An antibody Fv against a Rhodothermales nucleotidyltransferase domain protein

The target is a nucleotidyltransferase domain-containing protein from Rhodothermales, possibly just one domain of it.

Target sequence: MSAAPTSPSDDAPPWPTPDPSHVQAAVRQLVDAFDPLRIVVFGSFAREEMHPSSDLDLLVVLPEVDHKRDAAVAMRRELSDLPVSKDIVVATPEEIEARRESTWHIIARALDDGITVYSKDQDHVRATPAR

The binder is an antibody Fv, and its starting sequences are: VH: QVQLQQSGTELKKPGASVKISCKATGYIFTWYPIEWIKQRPGHGLEWIGEIDPKDGETNYNENFKGKATFTANTSSNTVYMQLSSLTSEDSAVYYCARKFLFLSFQYWGQGTLVTVSA VL: DIVMTQSQKFMSTSVGDRVSVTCKASQNIKNYLAWYQEKPGQSPKTLIYSASIRYSGVPDRFTGSASGTDFTLTITNVQSEDLAEYFCQQYSDTPYTFGGGTKLEIK

Predicted complex (target, then binder):
Amino acid sequence: MSAAPTSPSDDAPPWPTPDPSHVQAAVRQLVDAFDPLRIVVFGSFAREEMHPSSDLDLLVVLPEVDHKRDAAVAMRRELSDLPVSKDIVVATPEEIEARRESTWHIIARALDDGITVYSKDQDHVRATPAR
Amino acid sequence: QVQLQQSGTELKKPGASVKISCKATGYIFTWYPIEWIKQRPGHGLEWIGEIDPKDGETNYNENFKGKATFTANTSSNTVYMQLSSLTSEDSAVYYCARKFLFLSFQYWGQGTLVTVSA
Amino acid sequence: DIVMTQSQKFMSTSVGDRVSVTCKASQNIKNYLAWYQEKPGQSPKTLIYSASIRYSGVPDRFTGSASGTDFTLTITNVQSEDLAEYFCQQYSDTPYTFGGGTKLEIK
């Protein structure tokens, strides 16, 4: 079944449909500002089911976070010049591990159905103790 | 669901040309380039190049410049690869494929066998 | 061009075994490395991307790892349906390049 976006109607949302260029910009900006461990696109974009009212759904993994909601707000503000509707979920590696068996949780669903579009490079310099 | 449907098997003589089609469904055709890959028995996989159907821009592997030519028809959501001046070296299975964003090739056509023989 | 080398062209194993398929890049490609499975008569299927991340629906017995420019696909608890050819592929720079492939035979 195709979920390709159609032309906006008079009832279209105030934001354009997120496209691949918006994802690439969001990833670049989030990486530069927050140095995350991982960024996962999930929801309708990852399922190839985008339509005019779709959000860009992102899971952003940070090594540590004091307040997830504050982090998500900061990320939305960082992306404020990106003209698409965004939904940002923030997680830590500890939360991901704790939620692995919780199939109903948003984090587990995002990892199950999502596509990782950024993973912090553990290149041969970082994959060994050398820096 | 994303699908890439290729045209059928081609039998050609040396010196001829062939045009292979790849019809894309299940996504917005102009959002992603289409990749072309050659697979000869015993020789693995070679990336031929890509075409961006949004503007028709192409990027060819240098080894295939002058051999392969890509075109796109946005009215039919179809890309084409033409191979010219066929030789036995061109006998292979040819795939079209699409990346997910800037990642690896997530979607593959079924392949088109081209056989070049006298 | 970035050369991807799979030094083992053929490997033979048994159901239940552990096997590792290796791939070496001629230069630093960070984690822009994918592994594909190609079964007879089928198109390639992505198993691993970003060097270590399983594509959706790929069993946990497939894992990817990296050390510098050396990349490894490990299959634990090998099953009869794992009979296939396995290719690595870099997507760091164009032209995108593939390893020569490793055919896994299962006794």
């Amino acid at each position: 079944m195709s979920a390709a976006p159609t032309s906006p109607s008079d009832d279209a949302p105030p934001w354009p449909t997120p496209d691949p260029s918006h994802v690439q910009a969001a990833v670049r900006q989030l990486v530069d500002a927050f140095d995350p461990l991982r960024i996962v696109v999930f929801g309708s974009f990852a399922r190839e089911e985008m339509h005019p009212s779709s959000d860009l759904d992102l899971l952003v993994v940070l090594p540590e976070v004091d307040h997830k909601r504050d982090a998500a707000v900061a990320m939305r503000r960082e992306l404020s010049d990106l003209p698409v509707s965004k939904d940002i979920v923030v997680a830590t590696p500890e939360e991901i591990e704790a939620r692995r068996e919780s199939t109903w949780h948003i984090i587990a669903r995002a990892l199950d159905d999502g596509i990782t579009v950024y993973s912090k490079d553990q290149d041969h310099v970082r994959a060994t103790p050398a820096r | 669901q994303v699908q890439l449907q290729q045209s059928g098997t081609e039998l050609k003589k040396p010196g001829a040309s062939v045009k292979i089609s790849c019809k894309a469904t299940g996504y917005i055709f102009t959002w992603y380039p289409i990749e072309w890959i050659k697979q000869r028995p015993g020789h693995g996989l070679e990336w031929i190049g890509e075409i961006d159907p949004k503007d028709g821009e192409t990027n060819y592997n240098e080894n295939f410049k002058g051999k392969a030519t890509f075109t796109a028809n946005t009215s039919s959501n179809t890309v084409y690869m033409q191979l010219s001046s066929l030789t036995s070296e061109d006998s292979a299975v040819y795939y079209c494929a699409r990346k997910f964003l800037f990642l690896s090739f997530q979607y593959w056509g079924q392949g088109t066998l081209v056989t070049v023989s006298a | 061009d970035i050369v991807m080398t799979q030094s083992q062209k053929f490997m033979s194993t048994s159901v239940g075994d552990r096997v590792s398929v290796t791939c070496k890049a001629s230069q630093n490609i960070k984690n822009y490395l994918a592994w594909y499975q190609e079964k007879p008569g089928q198109s390639p299927k992505t198993l691993i991307y970003s060097a270590s991340i399983r594509y959706s629906g790929v069993p946990d017995r497939f894992t990817g790892s990296a050390s510098g420019t050396d990349f490894t696909l490990t299959i634990t608890n090998v099953q009869s349906e794992d009979l296939a050819e396995y290719f690595c592929q870099q997507y760091s720079d164009t032209p995108y390049t593939f390893g020569g492939g490793t055919k896994l035979e299962i006794k």

The site on the target combines helical residues (P20, V23, Q24, V27, F45, A46), a strand (I115 to S119) and loops carrying P18, D19, E48 and D121. Binder residues are labelled heavy or light and numbered sequentially along each chain; residues with no chain label belong to the target. Nothing here is measured: both the structures and the effects on binding are computed.

At the start, heavy F100, L101, F102 and L103 in CDR-H3 lie against a largely hydrophobic patch. Heavy W31 and Y32 cover P20, heavy R98 and Y107 engage E48, and the light chain follows the strand. Each variant is made from, and compared with, the best design so far, called the incumbent.

Does heavy L101G/F102M leave the binder's affinity intact?

Result: No, predicted affinity drops sharply. In the incumbent, heavy L101 rests on P20, V23, F45 and V117, and heavy F102 on Q24 and V117. The variant has no reliable docking position. Glycine removes a side chain and loosens the loop, while methionine trades a rigid ring for a flexible chain, so either could undermine the hydrophobic fit.

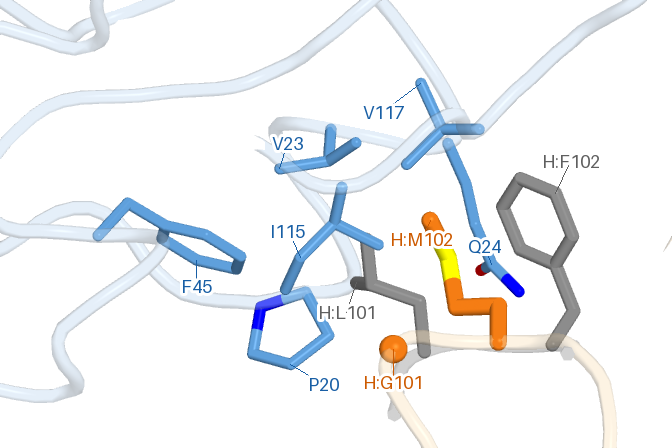
Heavy L101G/F102M near P20, V23, Q24, F45 and V117, with old side chains gray, new ones orange and target residues blue. Throughout, dashed lines are the polar contacts of just the one model drawn; the discussion ignores those that don't recur across predictions.

Is binding to the target lower or higher after heavy I28L/Y107D?

Result: Lower, as predicted. Heavy Y107 in CDR-H3 packs against E48 and hydrogen bonds to it; aspartate does neither and is probably repelled by that acid. Heavy L28 in CDR-H1 only grazes M50. The binder shifts, picking up contacts with T17, V27 and S119, but heavy F100 lets go of A46 and E48, and heavy L101 of V117.

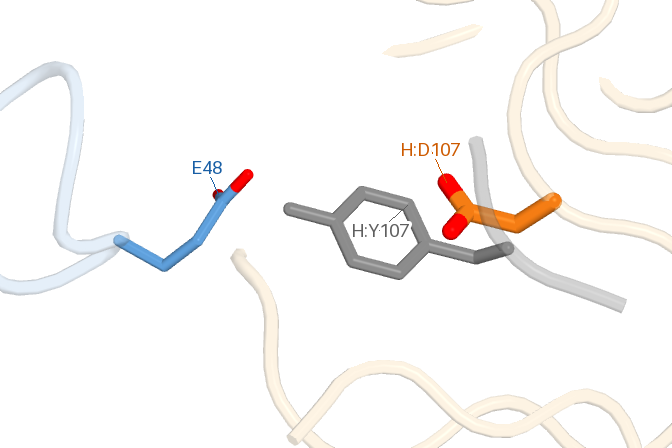
Heavy Y107D beside target E48.

What happens to binding in the heavy W31Y/F100W/F102K variant?

Result: It likely goes down a long way. No dependable complex emerges. Tryptophan may be too bulky where heavy F100 sits among F45, A46, E48 and I115, and lysine brings a charge toward hydrophobic V117. The ring that covers P18 to P20 also shrinks, and the effects cannot be separated.

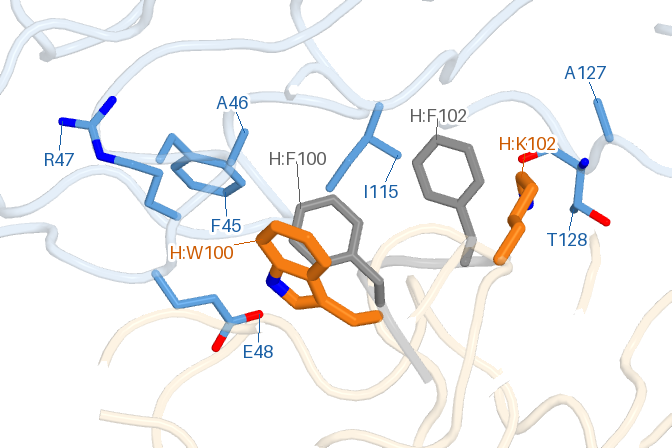
Heavy F100W/F102K with target F45, A46, E48 and I115.

By your best estimate, does heavy G26P with light Y49P strengthen, weaken or preserve binding?

Result: Weakens, by this estimate. Light Y49, a framework residue, lies on I115 and T116 and hydrogen bonds to the T116 backbone. Proline keeps none of this, while heavy P26 brushes E48 much as glycine does. The binder moves, and heavy L101 leaves V117. Either proline could also strain the antibody's backbone.

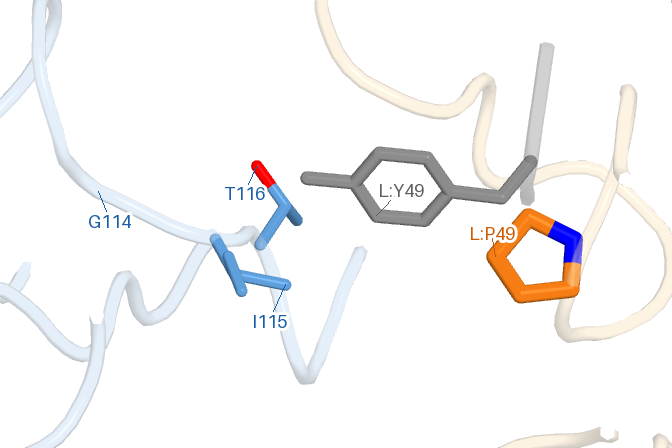
Light Y49P near target G114, I115 and T116.

Would the light K30H/Y49N variant bind less well than the incumbent?

Result: No, it is predicted to bind about as well. Light N49 keeps only a faint touch on T116. In CDR-L1, light H30 hydrogen bonds to D121, which lysine merely leans on, and also reaches H124. Those gains may offset the missing tyrosine, or its contacts may matter little. The incumbent stays.

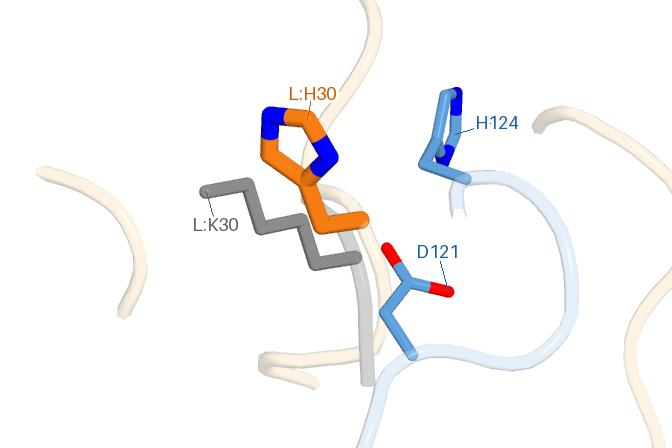
Light K30H with target D121 and H124.

Does heavy G26L/W31Y with light I53L leave affinity intact?

Result: Yes, predicted affinity is about the same, and the incumbent is kept. Heavy Y31 still covers P18, D19 and P20 and adds hydrogen bonds to the T17 and P18 backbone. Light L53 sits on T116 as isoleucine does, heavy L26 hardly meets E48, and light N31 loses its bond to the S119 backbone. Since W31Y is tolerated here, it is unlikely to explain the earlier collapse alone.

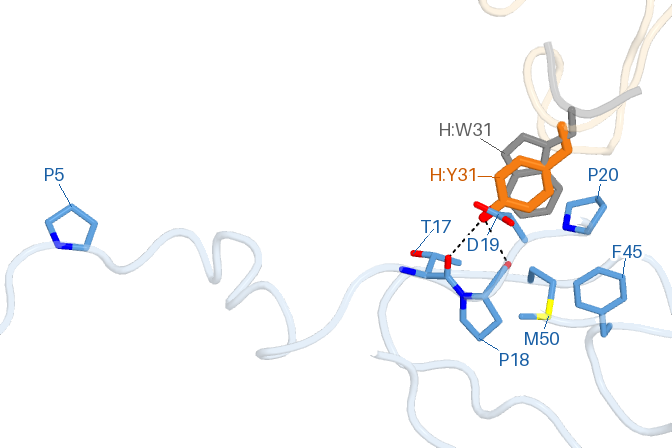
Heavy W31Y near target T17, P18, D19 and P20.

Is binding lower or higher after heavy Y27R/W31I/Q106L?

Result: Much lower, by prediction, with no trustworthy placement of the binder. In the incumbent, heavy Y27 only skims E48 and heavy Q106 has no lasting target contact. Branched isoleucine may cover the P18 to P20 stretch less well than a flat ring, though the other replacements could disturb the loops themselves.

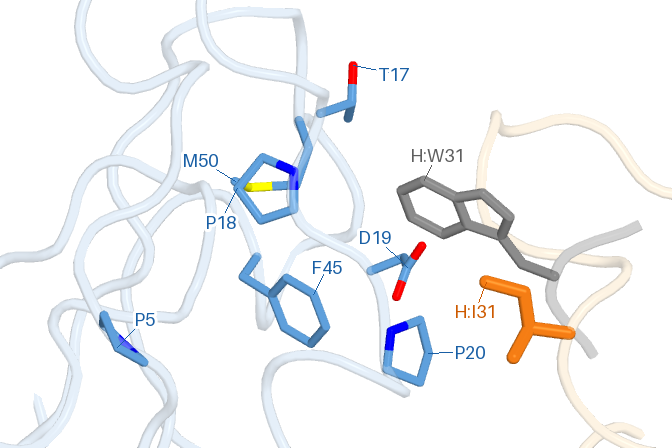
Heavy W31I near target P18, D19, P20, F45 and M50.

What happens to binding with heavy W31M/F100R and light S56H?

Result: It likely stays put, so the incumbent remains. The contacts nonetheless rearrange. Heavy M31 settles against D19, F45 and M50, while heavy R100 keeps I115 and hydrogen bonds to the A46 backbone. Light H56 gives up serine's bond to the D112 backbone. Heavy L101 moves off V117 and onto V41 and I115. Long, flexible side chains seem able to find an alternative fit.

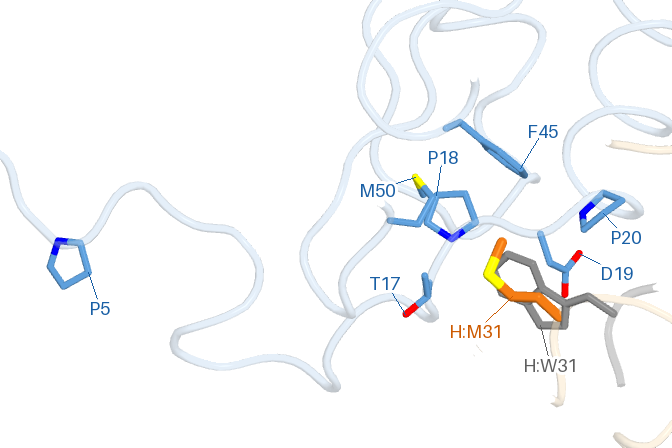
Heavy W31M with target D19, P20, F45 and M50.

What is your best estimate for heavy G26P/Y27R with light Y55F: stronger, weaker or preserved binding?

Result: Weaker, by this estimate. Heavy positions 26 and 27 lose their slight contact with E48, and the arginine merely grazes M50. Light F55 in CDR-L2 lacks tyrosine's packing on I115, and heavy L103 leaves V117 as the binder shifts. G26P and Y27R have each appeared in another weakened variant, which suggests an effect on the shape of CDR-H1.

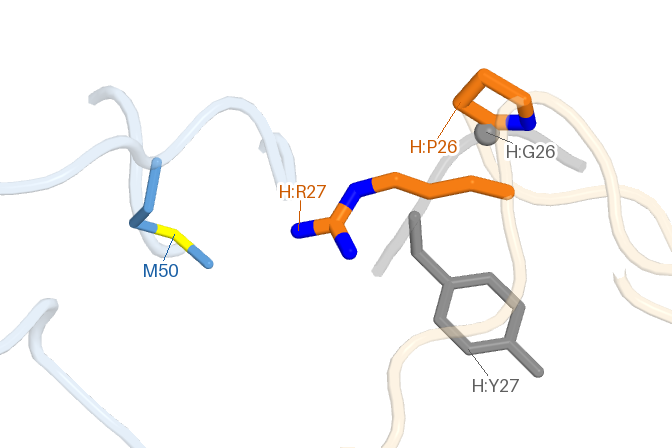
Heavy G26P/Y27R near target M50, with the old binder laid onto the new pose.

Would heavy Y107R with light Y49D bind less well than the incumbent?

Result: No, about as well in the prediction, and neither replacement is kept. Heavy R107 forms a salt bridge with E48 in place of tyrosine's hydrogen bond and packing, a natural pairing for an acid. Light D49 no longer holds I115 or T116. This again suggests that light Y49 can be spared, at least alongside a gain elsewhere.

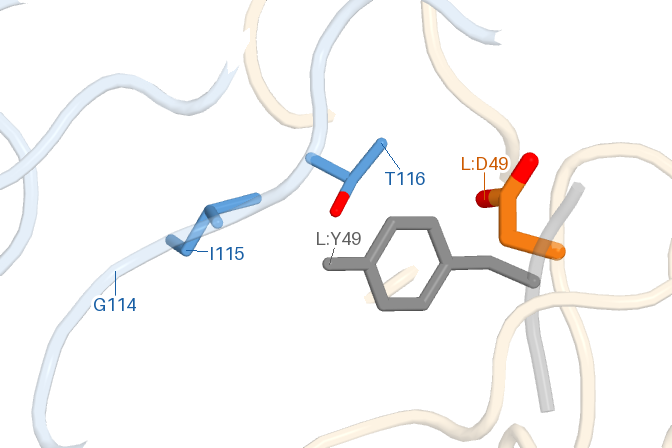
Light Y49D near target G114, I115 and T116.

Does heavy Y27W/F102Y leave affinity intact?

Result: Predicted affinity actually increases, and this variant becomes the incumbent. Heavy Y102 keeps the packing on Q24 and V117 and adds a hydrogen bond to the V117 backbone, although heavy L103 eases away from V117. Heavy W27 stays marginal to E48. A ring bearing a hydrogen bond donor suits the edge of a strand, making F102Y the likelier contributor, though it is not tested alone.

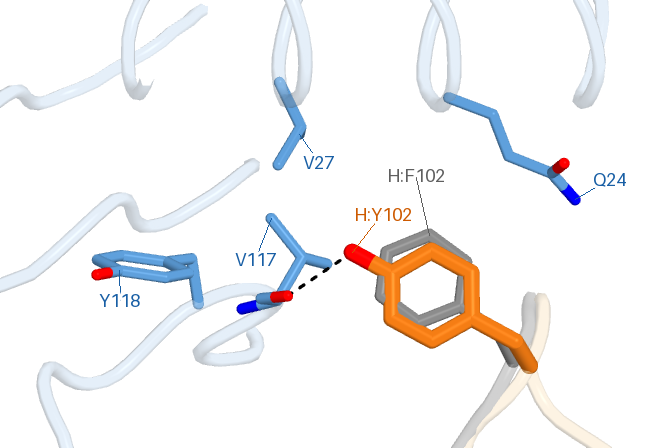
Heavy F102Y with target Q24, V27, V117 and Y118.

Is binding lower or higher after heavy G26R/Y107K with light K30N?

Result: Lower, according to the model. Heavy K107 fails to hold E48, so positive charge alone seems insufficient there; tyrosine and arginine both offer longer, flatter hydrogen bonding side chains. Heavy R26 only brushes E48 and E49, light N30 loses an already faint contact with D121, and light Y49 slips off I115.

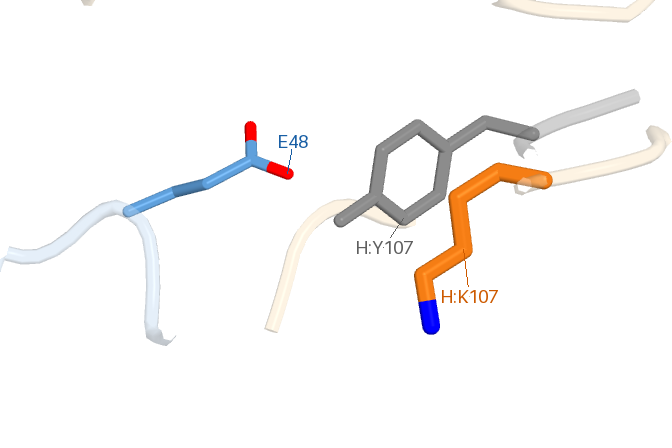
Heavy Y107K beside target E48.

What happens to binding with heavy Y32F/L103A and light K30G?

Result: It likely falls steeply, and no convincing complex is found. In the incumbent, heavy Y32 packs on P20, while heavy L103 only skims I115 to V117 and light K30 skims D121. These modest contacts do not explain so large a loss. The hydroxyl of heavy Y32 or the bulk of heavy L103 may help support the binding loops.

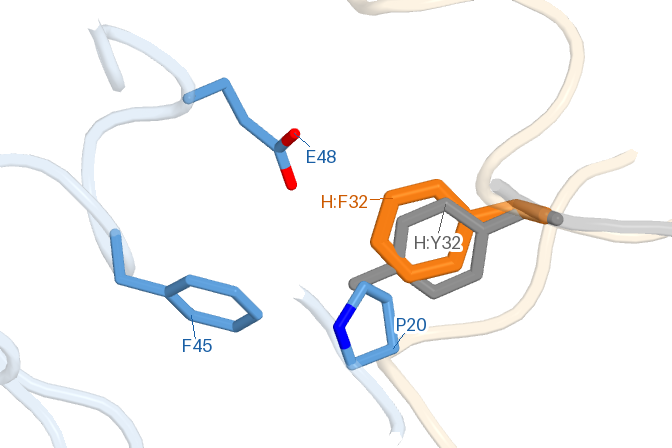
Heavy Y32F near target P20, F45 and E48, with the variant laid onto the earlier design's pose.

By your best estimate, does heavy G26A/W27Y/Y102W strengthen, weaken or preserve binding?

Result: Strengthens, by this estimate, and the variant becomes the incumbent. Heavy W102 retains Q24, V117 and the backbone hydrogen bond, and its larger ring also reaches V23 and V27. Heavy A26 and the restored Y27 remain at the fringe of E48. Wider hydrophobic coverage at position 102 is the most plausible cause, although the three replacements come together.

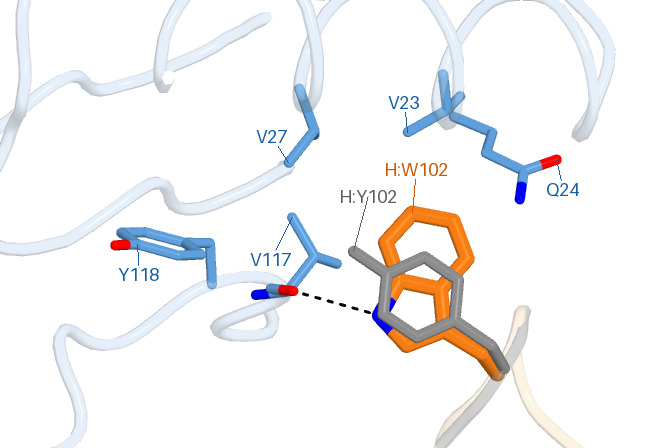
Heavy Y102W with target V23, Q24, V27, V117 and Y118.

This last incumbent is the best design overall. It differs from the start only by heavy G26A/F102W, has a confidently modelled interface, and is predicted to bind far better.

Final sequences: VH: QVQLQQSGTELKKPGASVKISCKATAYIFTWYPIEWIKQRPGHGLEWIGEIDPKDGETNYNENFKGKATFTANTSSNTVYMQLSSLTSEDSAVYYCARKFLWLSFQYWGQGTLVTVSA VL: DIVMTQSQKFMSTSVGDRVSVTCKASQNIKNYLAWYQEKPGQSPKTLIYSASIRYSGVPDRFTGSASGTDFTLTITNVQSEDLAEYFCQQYSDTPYTFGGGTKLEIK

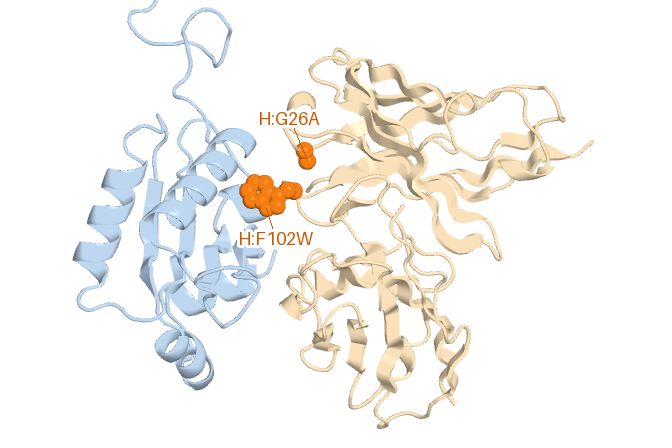
The whole final complex, with the target pale blue, the binder pale orange and side chains that differ from the start as orange spheres.

What does this target want from a binder? The predictions favor a hydrophobic CDR-H3 tip: heavy F100 against F45 and I115, heavy L101 between P20 and V117, and at heavy 102 a large aromatic that spans V23, Q24 and V27 while hydrogen bonding to the V117 backbone. Target E48 is served by heavy R98 together with tyrosine or arginine at heavy 107. Heavy 31 accommodates tryptophan, tyrosine or methionine near D19, with heavy Y32 on P20. The light chain's contacts along the strand appear more negotiable.

The predictions discourage trimming heavy L101, Y32 or L103, losing the ring at heavy 102, enlarging heavy F100 to tryptophan, and placing aspartate or lysine at heavy 107. Proline at heavy 26 or light 49 and arginine at heavy 27 also fare poorly. Each of these warnings comes from combined replacements, so none is established on its own.